Engineer: The target is a plasmid stabilization system protein from Pseudomonadota: MRLLWRPSAEEDRRAIFLYIATDNIAAAEALDDRIASCARQLLDFPGSGREGRISNTRELVIPGTRYLIVYSASQETTEIIRVLHTAQKWPPDEDSPEN

The starting binder is a nanobody, numbered sequentially rather than by an antibody scheme: QVQLVESGGGSVQAGGSLRLSCAASGNLSSFDFVGWFRQAPGKEREGVAALETSNGYTYYADSVKGRFTVSLDNAKNTVYLQMNSLKPEDTALYYCAAYNYRRIGDDGGYERTDYWGQGTQVTVSA

Predicted structure:
């Protein structure tokens, strides 16, 4: 079983960290650590999220936060697709760049 | 293991300027972010300014926008913080930090590593 981070999810994670760090570095570190931990737990419990808004995806709300992980799971691989604030628009508009 | 050493702190009157330097033992351009943080007595550590190394974009706390400038000199492997129009509220211990994210093996994931300096004191008197 492999954990893969799609480039979009890598970018989300770095952007979230930088955004919060300018206000509260301890909170940024704690959230980033929890994102990583929740993603790793999906290897053991791929069904712990709910059915996602995009076909063939699932969504896991990170406990105690306003963030969620969008992911897909197969027998071989869990792929982290996005990490989003719950207030962000998702799915993107049809004619928008992928976010 | 990267070591970061800050310098350039000191005492200055309000309205004055200081330039902080952070020398690194490793290649700072290989990190995703480098930047400055500060901690005043009795307060939590807060961000001041950061630079994304891949594109050169800079980010600033609202309280310092227009007064502080972060920059990276790759040849000297040093990040700078130019602080102008200093206020007593800028009094703090200033830290340099560098952050990197990297993929770990086939099944390891994506990990953050961070390095911190020991800090340099800035004191701004009214």
């Amino acid at each position: 079983m492999r954990l893969l981070w799609r480039p979009s999810a890598e970018e989300d994670r770095r952007a979230i960290f930088l955004y919060i760090a300018t206000d509260n570095i301890a909170a940024a570190e704690a959230l980033d650590d929890r994102i990583a931990s929740c993603a790793r737990q999906l290897l053991d419990f791929p069904g712990s999220g709910r059915e996602g808004r995009i076909s063939n995806t699932r969504e896991l709300v990170i406990p105690g936060t306003r963030y969620l992980i969008v992911y897909s799971a197969s027998q071989e691989t869990t792929e982290i697709i996005r990490v989003l604030h719950t207030a962000q628009k998702w799915p993107p508009d049809e004619d928008s760049p992928e976010n | 293991q990267v070591q970061l050493v800050e310098s350039g702190g000191g005492s200055v009157q309000a309205g004055g300027s200081l330039r902080l330097s952070c020398a690194a033992s490793g290649n700072l351009s290989s990190f995703d972010f480098v930047g400055w943080f500060r901690q005043a007595p009795g307060k939590e550590r807060e961000g001041v300014a950061a630079l994304e190394t891949s594109n050169g974009y800079t980010y600033y706390a609202d309280s310092v926008k227009g007064r502080f400038t972060v920059s990276l000199d790759n040849a000297k492997n040093t990040v700078y913080l130019q602080m102008n129009s200093l206020k007593p509220e800028d009094t703090a211990l200033y830290y340099c930090a560098a952050y990197n994210y990297r993929r770990i093996g086939d099944d390891g994931g994506y990990e953050r590593t961070d390095y911190w300096g020991q800090g340099t004191q800035v004191t701004v008197s009214a």

Where does it sit?

Analyst: On a mostly helical face. Target Phe17, Leu18, Ala21 and Ile25 form a hydrophobic patch, and the site also includes Trp5 and the charged Glu10, Arg13, Arg14, Glu29, Asp32 and Asp33. The binder meets it with all three CDR loops and part of its framework. Every structure and binding outcome here is computed, not measured.

Engineer: Each design mutates the template, our best binder so far. In CDR3, Tyr101 lies against target Arg13, Arg14 and Asp32, hydrogen bonding to the last. What does tyrosine 101 to histidine do?

Analyst: Predicted affinity falls sharply. The binder sits differently, with His101 touching target Arg40 and hydrogen bonding to Asp44. A smaller, more polar ring probably fills the original site poorly.

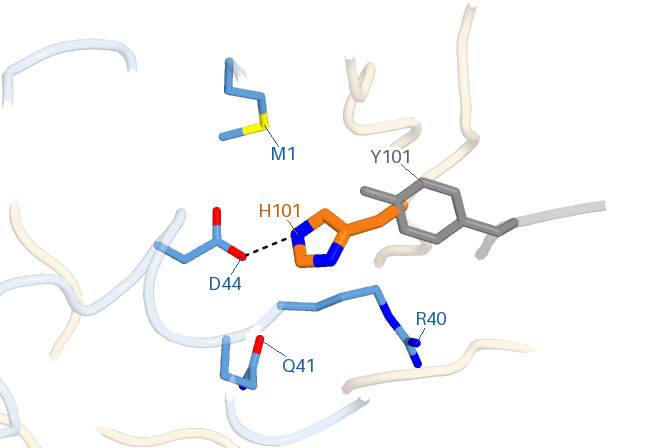
Tyrosine 101 (gray) to histidine (orange), with target Arg40, Gln41 and Asp44 in blue. In every panel, a dashed line is a polar contact in that particular model; only those that persist from model to model count as bonds in the text.

Engineer: Binder Tyr99 rests on target Phe17 and Ile25. What about tyrosine 99 to glutamine?

Analyst: That design is expected to be a much weaker binder. No reliable binding position emerges, suggesting that this patch needs a hydrophobic partner.

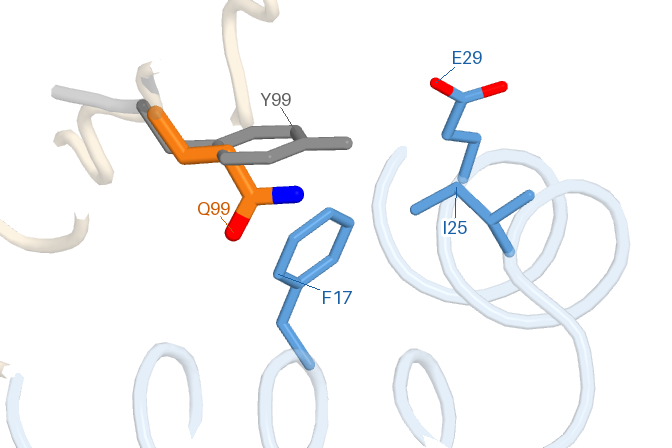
Tyrosine 99 to glutamine, with target Phe17, Ile25 and Glu29.

Engineer: And arginine 112 to asparagine? This CDR3 arginine touches target Phe17 and Glu29 and forms salt bridges with Asp32 and Asp33.

Analyst: Predicted affinity falls steeply. The binder relocates, and Asn112 only grazes target Arg40. A short, neutral amide presumably cannot replace the charge pairing.

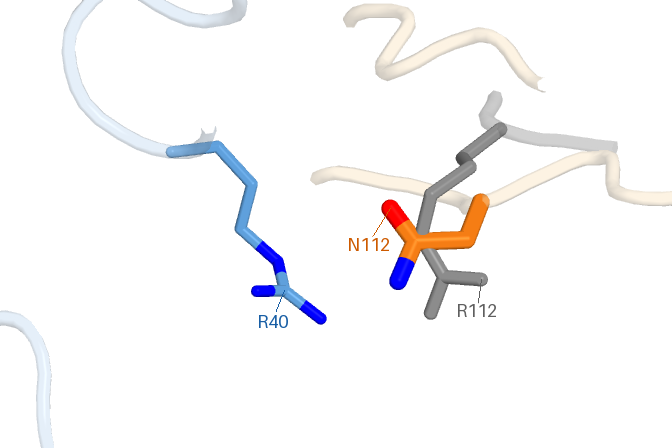
Arginine 112 to asparagine, with target Arg40.

Engineer: In CDR1, Phe33 contacts target Arg14 and Leu18. How does phenylalanine 33 to tyrosine fare?

Analyst: It is expected to be a weaker binder. Tyr33 meets target Gln41 in a different arrangement. The added hydroxyl may be awkward beside the nonpolar Leu18.

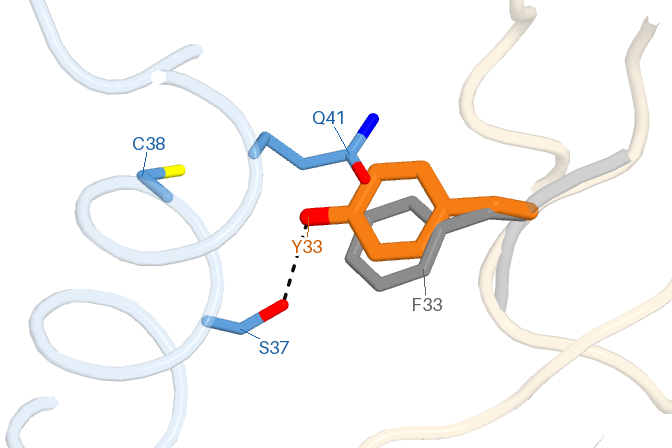
Phenylalanine 33 to tyrosine, with target Ser37, Cys38 and Gln41.

Engineer: Suppose we combine alanine 50 to tyrosine, tyrosine 101 to glutamate and tyrosine 110 to phenylalanine. Ala50 in CDR2 brushes target Leu18. Tyr110 in CDR3 touches target Trp5 and Glu10 and hydrogen bonds with Arg13 and Arg14, the arginines beside binder Tyr101.

Analyst: Predicted affinity falls a long way, with no convincing complex. Losing the ring at 101 may contribute, but the three effects cannot be separated.

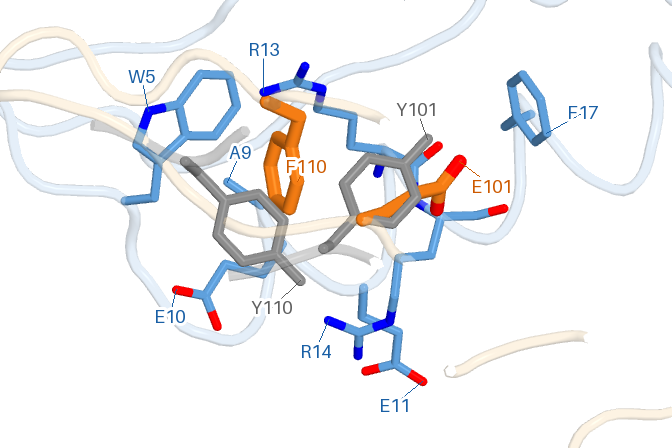
Tyrosine 101 to glutamate and tyrosine 110 to phenylalanine, with target Trp5, Glu10, Arg13 and Arg14.

Engineer: Gly108 in CDR3 has no consistent target contact. What about glycine 108 to phenylalanine?

Analyst: A weaker binder is expected. Phe108 reaches target Arg13 and Arg14, but the nanobody docks differently. The loop may need glycine's flexibility or small size.

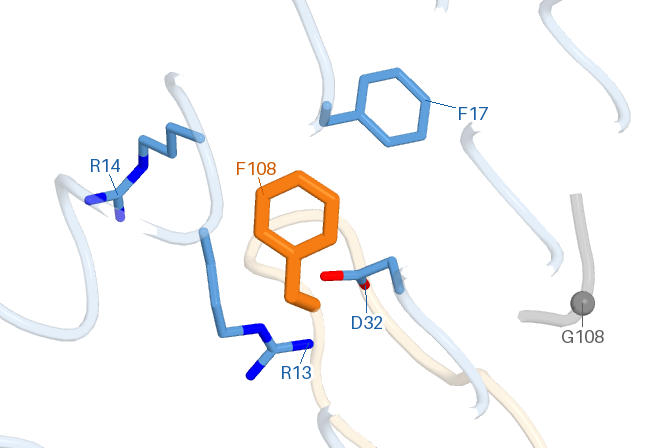
Glycine 108 to phenylalanine, with target Arg13, Arg14 and Phe17.

Engineer: Take tyrosine 99 to isoleucine, glycine 109 to leucine and tyrosine 110 to isoleucine. Tyr99 covers target Phe17 and Ile25, Gly109 skims target Leu3 and Trp5, and Tyr110 meets target Trp5, Glu10, Arg13 and Arg14.

Analyst: Predicted affinity rises, and this becomes the template. Ile99 keeps target Phe17, Leu109 reaches target Arg40, and Ile110 retains target Trp5, Glu10 and a backbone hydrogen bond to Arg13. Binder Asp107 now touches target Leu43, and the backbone of binder Gly108 hydrogen bonds to target Trp5. Aliphatic side chains may seat the loop better, though no single mutation can take the credit.

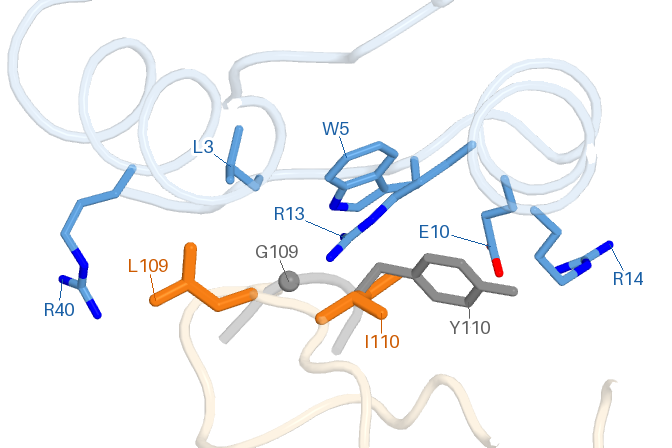
Tyrosine 110 to isoleucine and glycine 109 to leucine, with target Trp5, Glu10, Arg13 and Arg40.

Engineer: Next come tyrosine 101 to glutamate, aspartate 107 to asparagine and arginine 112 to isoleucine. Tyr101 and Arg112 both engage target Asp32, while Asp107 touches target Leu43 and pairs backbones with Leu3.

Analyst: This is expected to be a far weaker binder. It finds no dependable placement, plausibly because it removes a positive charge and adds a negative one near the target's acidic residues.

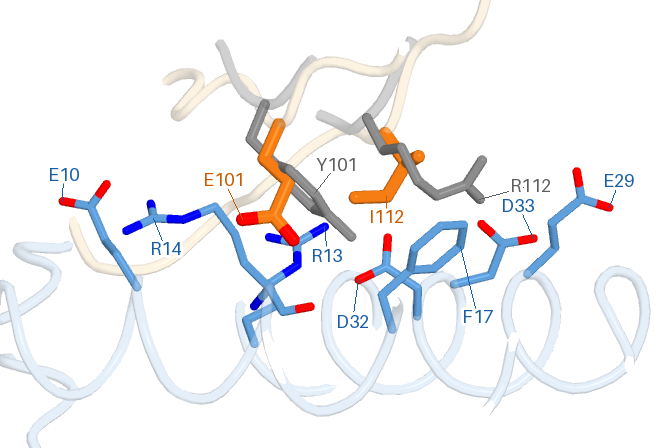
Tyrosine 101 to glutamate and arginine 112 to isoleucine, with target Arg13, Phe17, Asp32 and Asp33.

Engineer: What about arginine 112 to phenylalanine alone, where the arginine spans target Phe17 and the acidic cluster?

Analyst: Predicted affinity falls heavily, and the binding position is uncertain. A ring could suit target Phe17, but apparently cannot make up for the salt bridges.

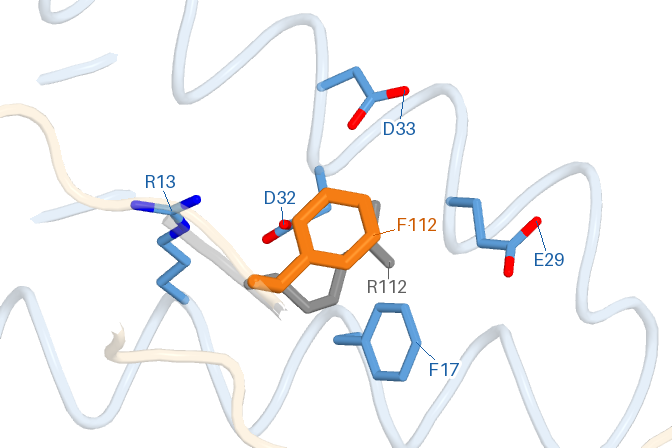
Arginine 112 to phenylalanine, with target Phe17, Glu29, Asp32 and Asp33.

Engineer: Consider tyrosine 101 to phenylalanine, aspartate 107 to glutamate and glycine 108 to tyrosine. The old residues hydrogen bond to target Asp32, Leu3 and Trp5, respectively.

Analyst: A much weaker binder is expected. Phe101 adds contact with target Phe17, and Tyr108 meets target Arg2 and Leu4. However, Glu107 hardly reaches target Leu3, and binder Leu109 leaves target Arg40. Disturbing this stretch of loop may outweigh the gains.

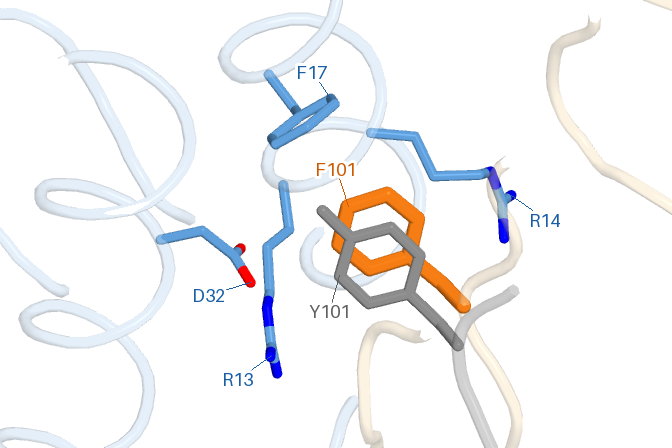
Tyrosine 101 to phenylalanine, with target Arg13, Arg14, Phe17 and Asp32.

Engineer: How about tyrosine 59 to valine, tyrosine 101 to histidine and aspartate 114 to asparagine? Tyr59 in CDR2 touches target Leu18, Tyr101 spans target Arg13, Arg14 and Asp32, and Asp114 sits near the like-charged target Glu29.

Analyst: Predicted affinity falls greatly. Val59 keeps target Leu18 and Asn114 hydrogen bonds to target Glu29, but His101 retains only target Arg13. Binder Arg45 loses target Ile25, and binder Asp107 loses target Leu3 and Leu43. Histidine is a plausible cause, given its earlier result alone.

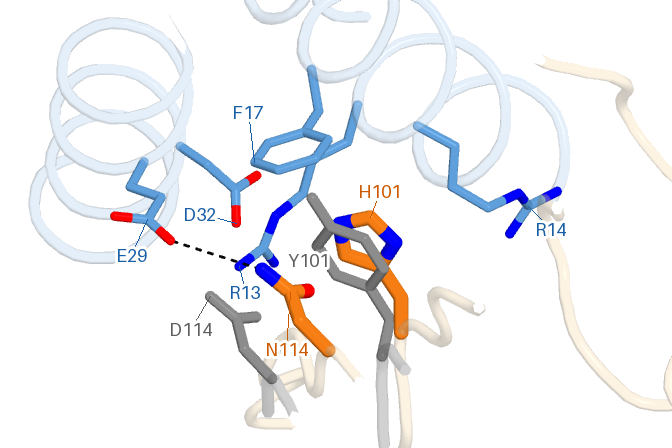
Tyrosine 101 to histidine and aspartate 114 to asparagine, with target Arg13, Glu29 and Asp32.

Engineer: The backbone of Gly108 bonds to target Trp5. What follows from glycine 108 to aspartate?

Analyst: A large fall in predicted affinity. Asp108 forms a salt bridge with target Arg2, but the Trp5 bond disappears. Glycine probably permits a backbone shape worth more than that charge pair.

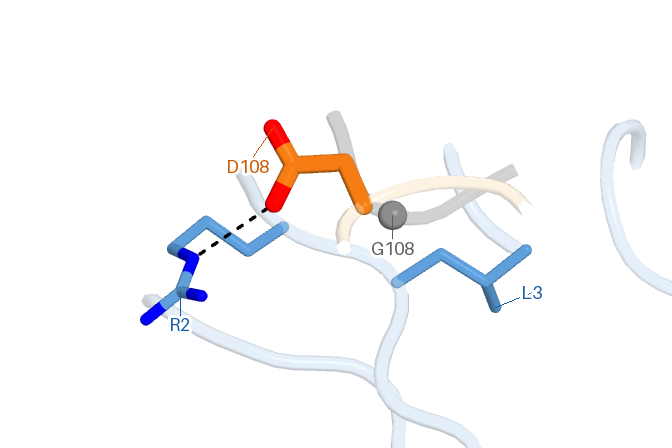
Glycine 108 to aspartate, with target Arg2 and Leu3.

Engineer: And isoleucine 110 to valine, where the side chain lies against target Trp5 and Glu10?

Analyst: The design is expected to be a far weaker binder. Val110 keeps target Trp5 and the backbone bond to Arg13 but loses Glu10. Reach may matter, though so small a contact change hardly explains the size of the fall.

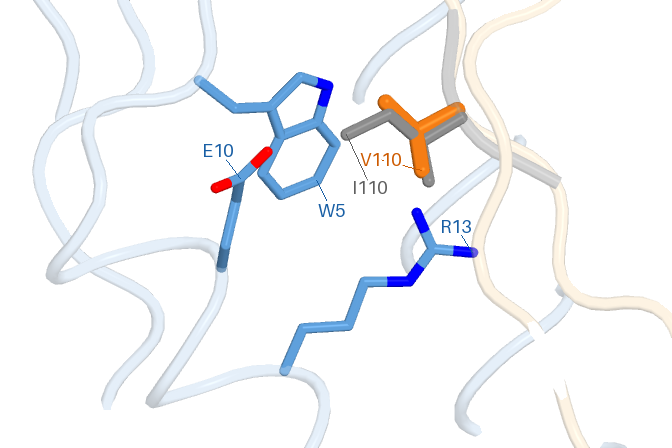
Isoleucine 110 to valine, with target Trp5, Glu10 and Arg13.

Engineer: What does arginine 112 to methionine do, at the position pairing with target Asp32 and Asp33?

Analyst: Predicted affinity falls sharply, leaving no trustworthy complex. Methionine is long and flexible but neutral, which points to arginine's charged tip as the missing feature.

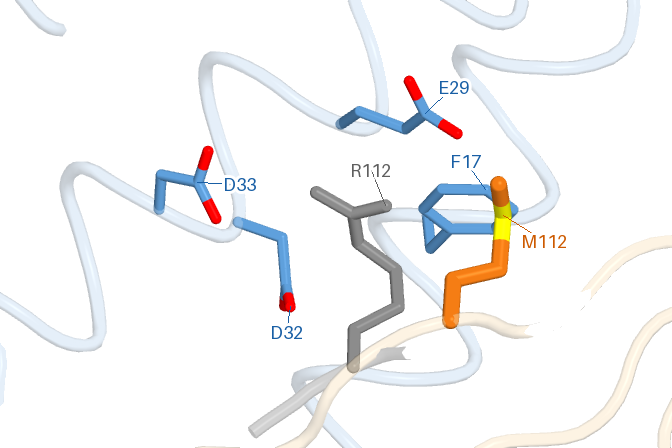
Arginine 112 to methionine, with target Phe17, Glu29, Asp32 and Asp33.

Engineer: Now aspartate 32 to serine in the binder's CDR1, with tyrosine 101 to phenylalanine and leucine 109 to phenylalanine. The aspartate and tyrosine both touch target Arg14, and the leucine touches target Arg40.

Analyst: This is expected to be a weaker binder. Ser32 only brushes target Arg14, Phe101 gains target Phe17 but loses target Asp32, and Phe109 covers target Leu3, Arg40 and Leu43. Binder Asp107 and Gly108 lose target Leu43 and Trp5, respectively, perhaps crowded by the neighboring ring.

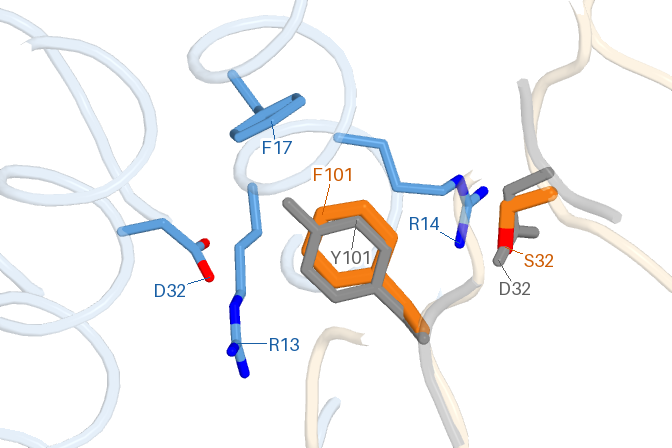
Tyrosine 101 to phenylalanine and binder aspartate 32 to serine, with target Arg13, Arg14, Phe17 and Asp32.

Engineer: What about tyrosine 101 to phenylalanine by itself? The tyrosine lies along target Arg13 and Arg14 and hydrogen bonds to target Asp32.

Analyst: Predicted affinity rises, making this the template. Phe101 still touches all three and adds target Phe17, while framework Gly47 gains a backbone hydrogen bond with target Thr22. Ring packing seems to matter more than the hydroxyl. The earlier combinations containing Phe101 therefore probably suffer from their other mutations.

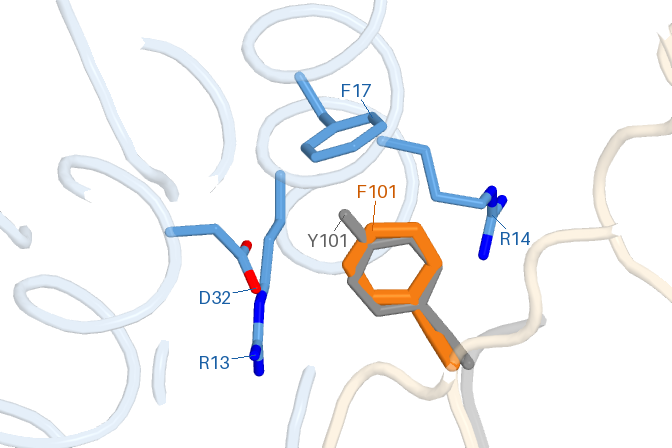
Tyrosine 101 to phenylalanine, with target Arg13, Arg14, Phe17 and Asp32.

Engineer: Binder Phe33 rests against target Arg14 and Leu18. How does phenylalanine 33 to aspartate fare?

Analyst: Its predicted affinity falls. Asp33 keeps only target Leu18, binder Glu52 comes near the like-charged target Glu11, and the bond to target Thr22 is lost. A nonpolar ring seems to suit this spot better than a charge, even beside an arginine.

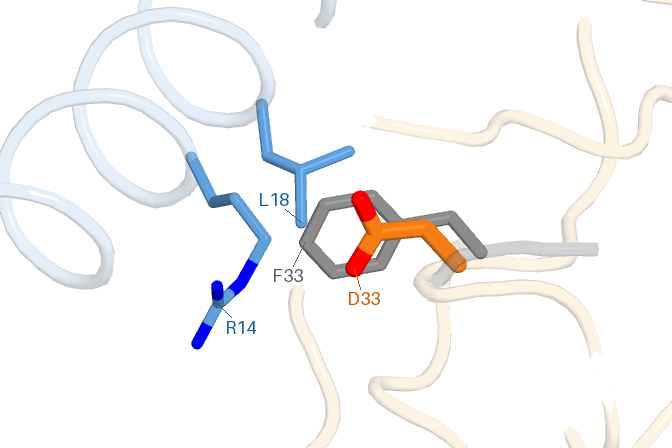
Phenylalanine 33 to aspartate, with target Arg14 and Leu18.

Engineer: Suppose we change binder aspartate 32 to glycine, isoleucine 110 to histidine and arginine 112 to valine. On the target, the first touches Arg14, the second Trp5 and Glu10, and the third Phe17 and the acidic cluster.

Analyst: A much weaker binder is expected, with no reliable docking position. Losing Arg112 could be enough, judging by its single replacements.

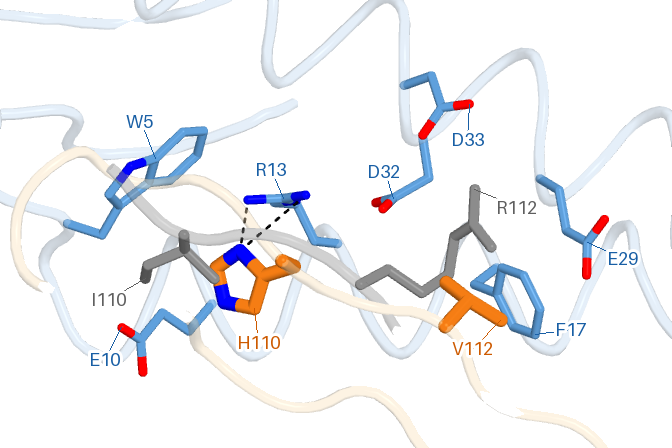
Arginine 112 to valine and isoleucine 110 to histidine, with target Trp5, Glu10, Asp32 and Asp33.

Engineer: And isoleucine 99 to tyrosine, phenylalanine 101 to tyrosine and isoleucine 110 to tyrosine? Ile99 and Phe101 share target Phe17, while Ile110 meets target Trp5 and Glu10.

Analyst: Predicted affinity falls steeply. Hydrogen bonds to target Asp32 and Arg14 return, but the binder shifts. Its framework loses contacts with target Ala21 and Asn24 and a backbone bond to Ile25. Together, the bulkier tyrosines may keep the framework from settling.

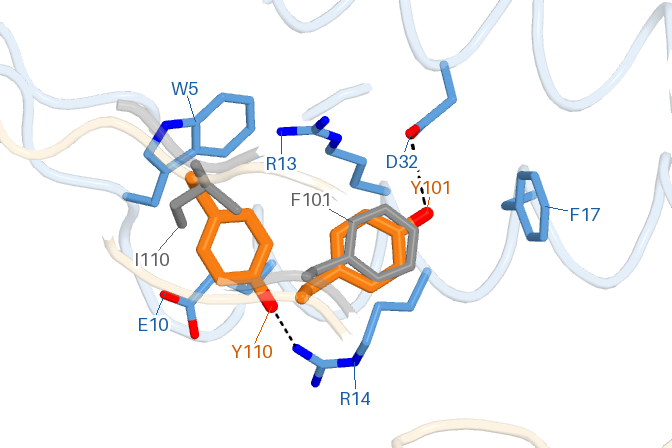
Phenylalanine 101 to tyrosine and isoleucine 110 to tyrosine, with target Trp5, Arg14, Phe17 and Asp32.

Engineer: Which design comes out best overall?

Analyst: The one carrying tyrosine 99 to isoleucine, tyrosine 101 to phenylalanine, glycine 109 to leucine and tyrosine 110 to isoleucine. It is expected to be a stronger binder than the start, and its interface is confidently predicted: QVQLVESGGGSVQAGGSLRLSCAASGNLSSFDFVGWFRQAPGKEREGVAALETSNGYTYYADSVKGRFTVSLDNAKNTVYLQMNSLKPEDTALYYCAAINFRRIGDDGLIERTDYWGQGTQVTVSA

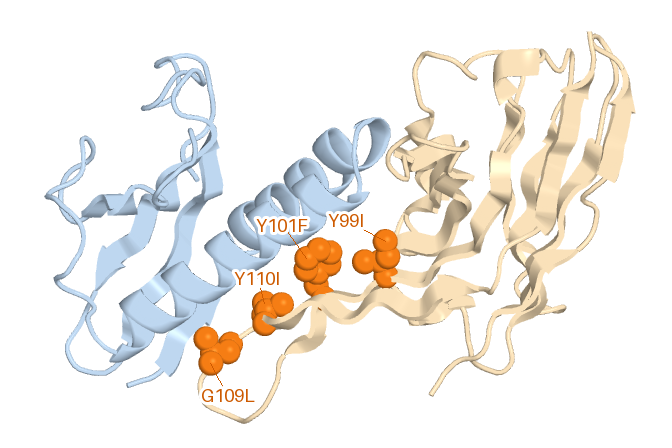
The whole final complex, with the target pale blue, the binder pale orange and side chains that differ from the start as orange spheres.

Engineer: So what does this target want from a binder?

Analyst: The predictions favor an interface led by CDR3, with arginine at 112 to pair with target Asp32 and Asp33, and a nonpolar aromatic ring at 101 against target Arg13, Arg14 and Phe17. They favor aliphatic side chains at 99, 109 and 110 as a set, facing target Phe17, Arg40 and Trp5, respectively. Binder Asp107 and Gly108 supply backbone hydrogen bonds to the target strand at Leu3 and Trp5. Outside that loop, binder Phe33 covers target Arg14 and Leu18, and the framework lies against target Ala21 through Ile25.

The predictions disfavor neutral residues at binder position 112, glutamine at 99, histidine at 101, more polar residues at 33, a side chain at 108 and shortening 110 to valine. An added hydrogen bond or salt bridge does not raise predicted affinity in these designs when the surrounding fit is lost.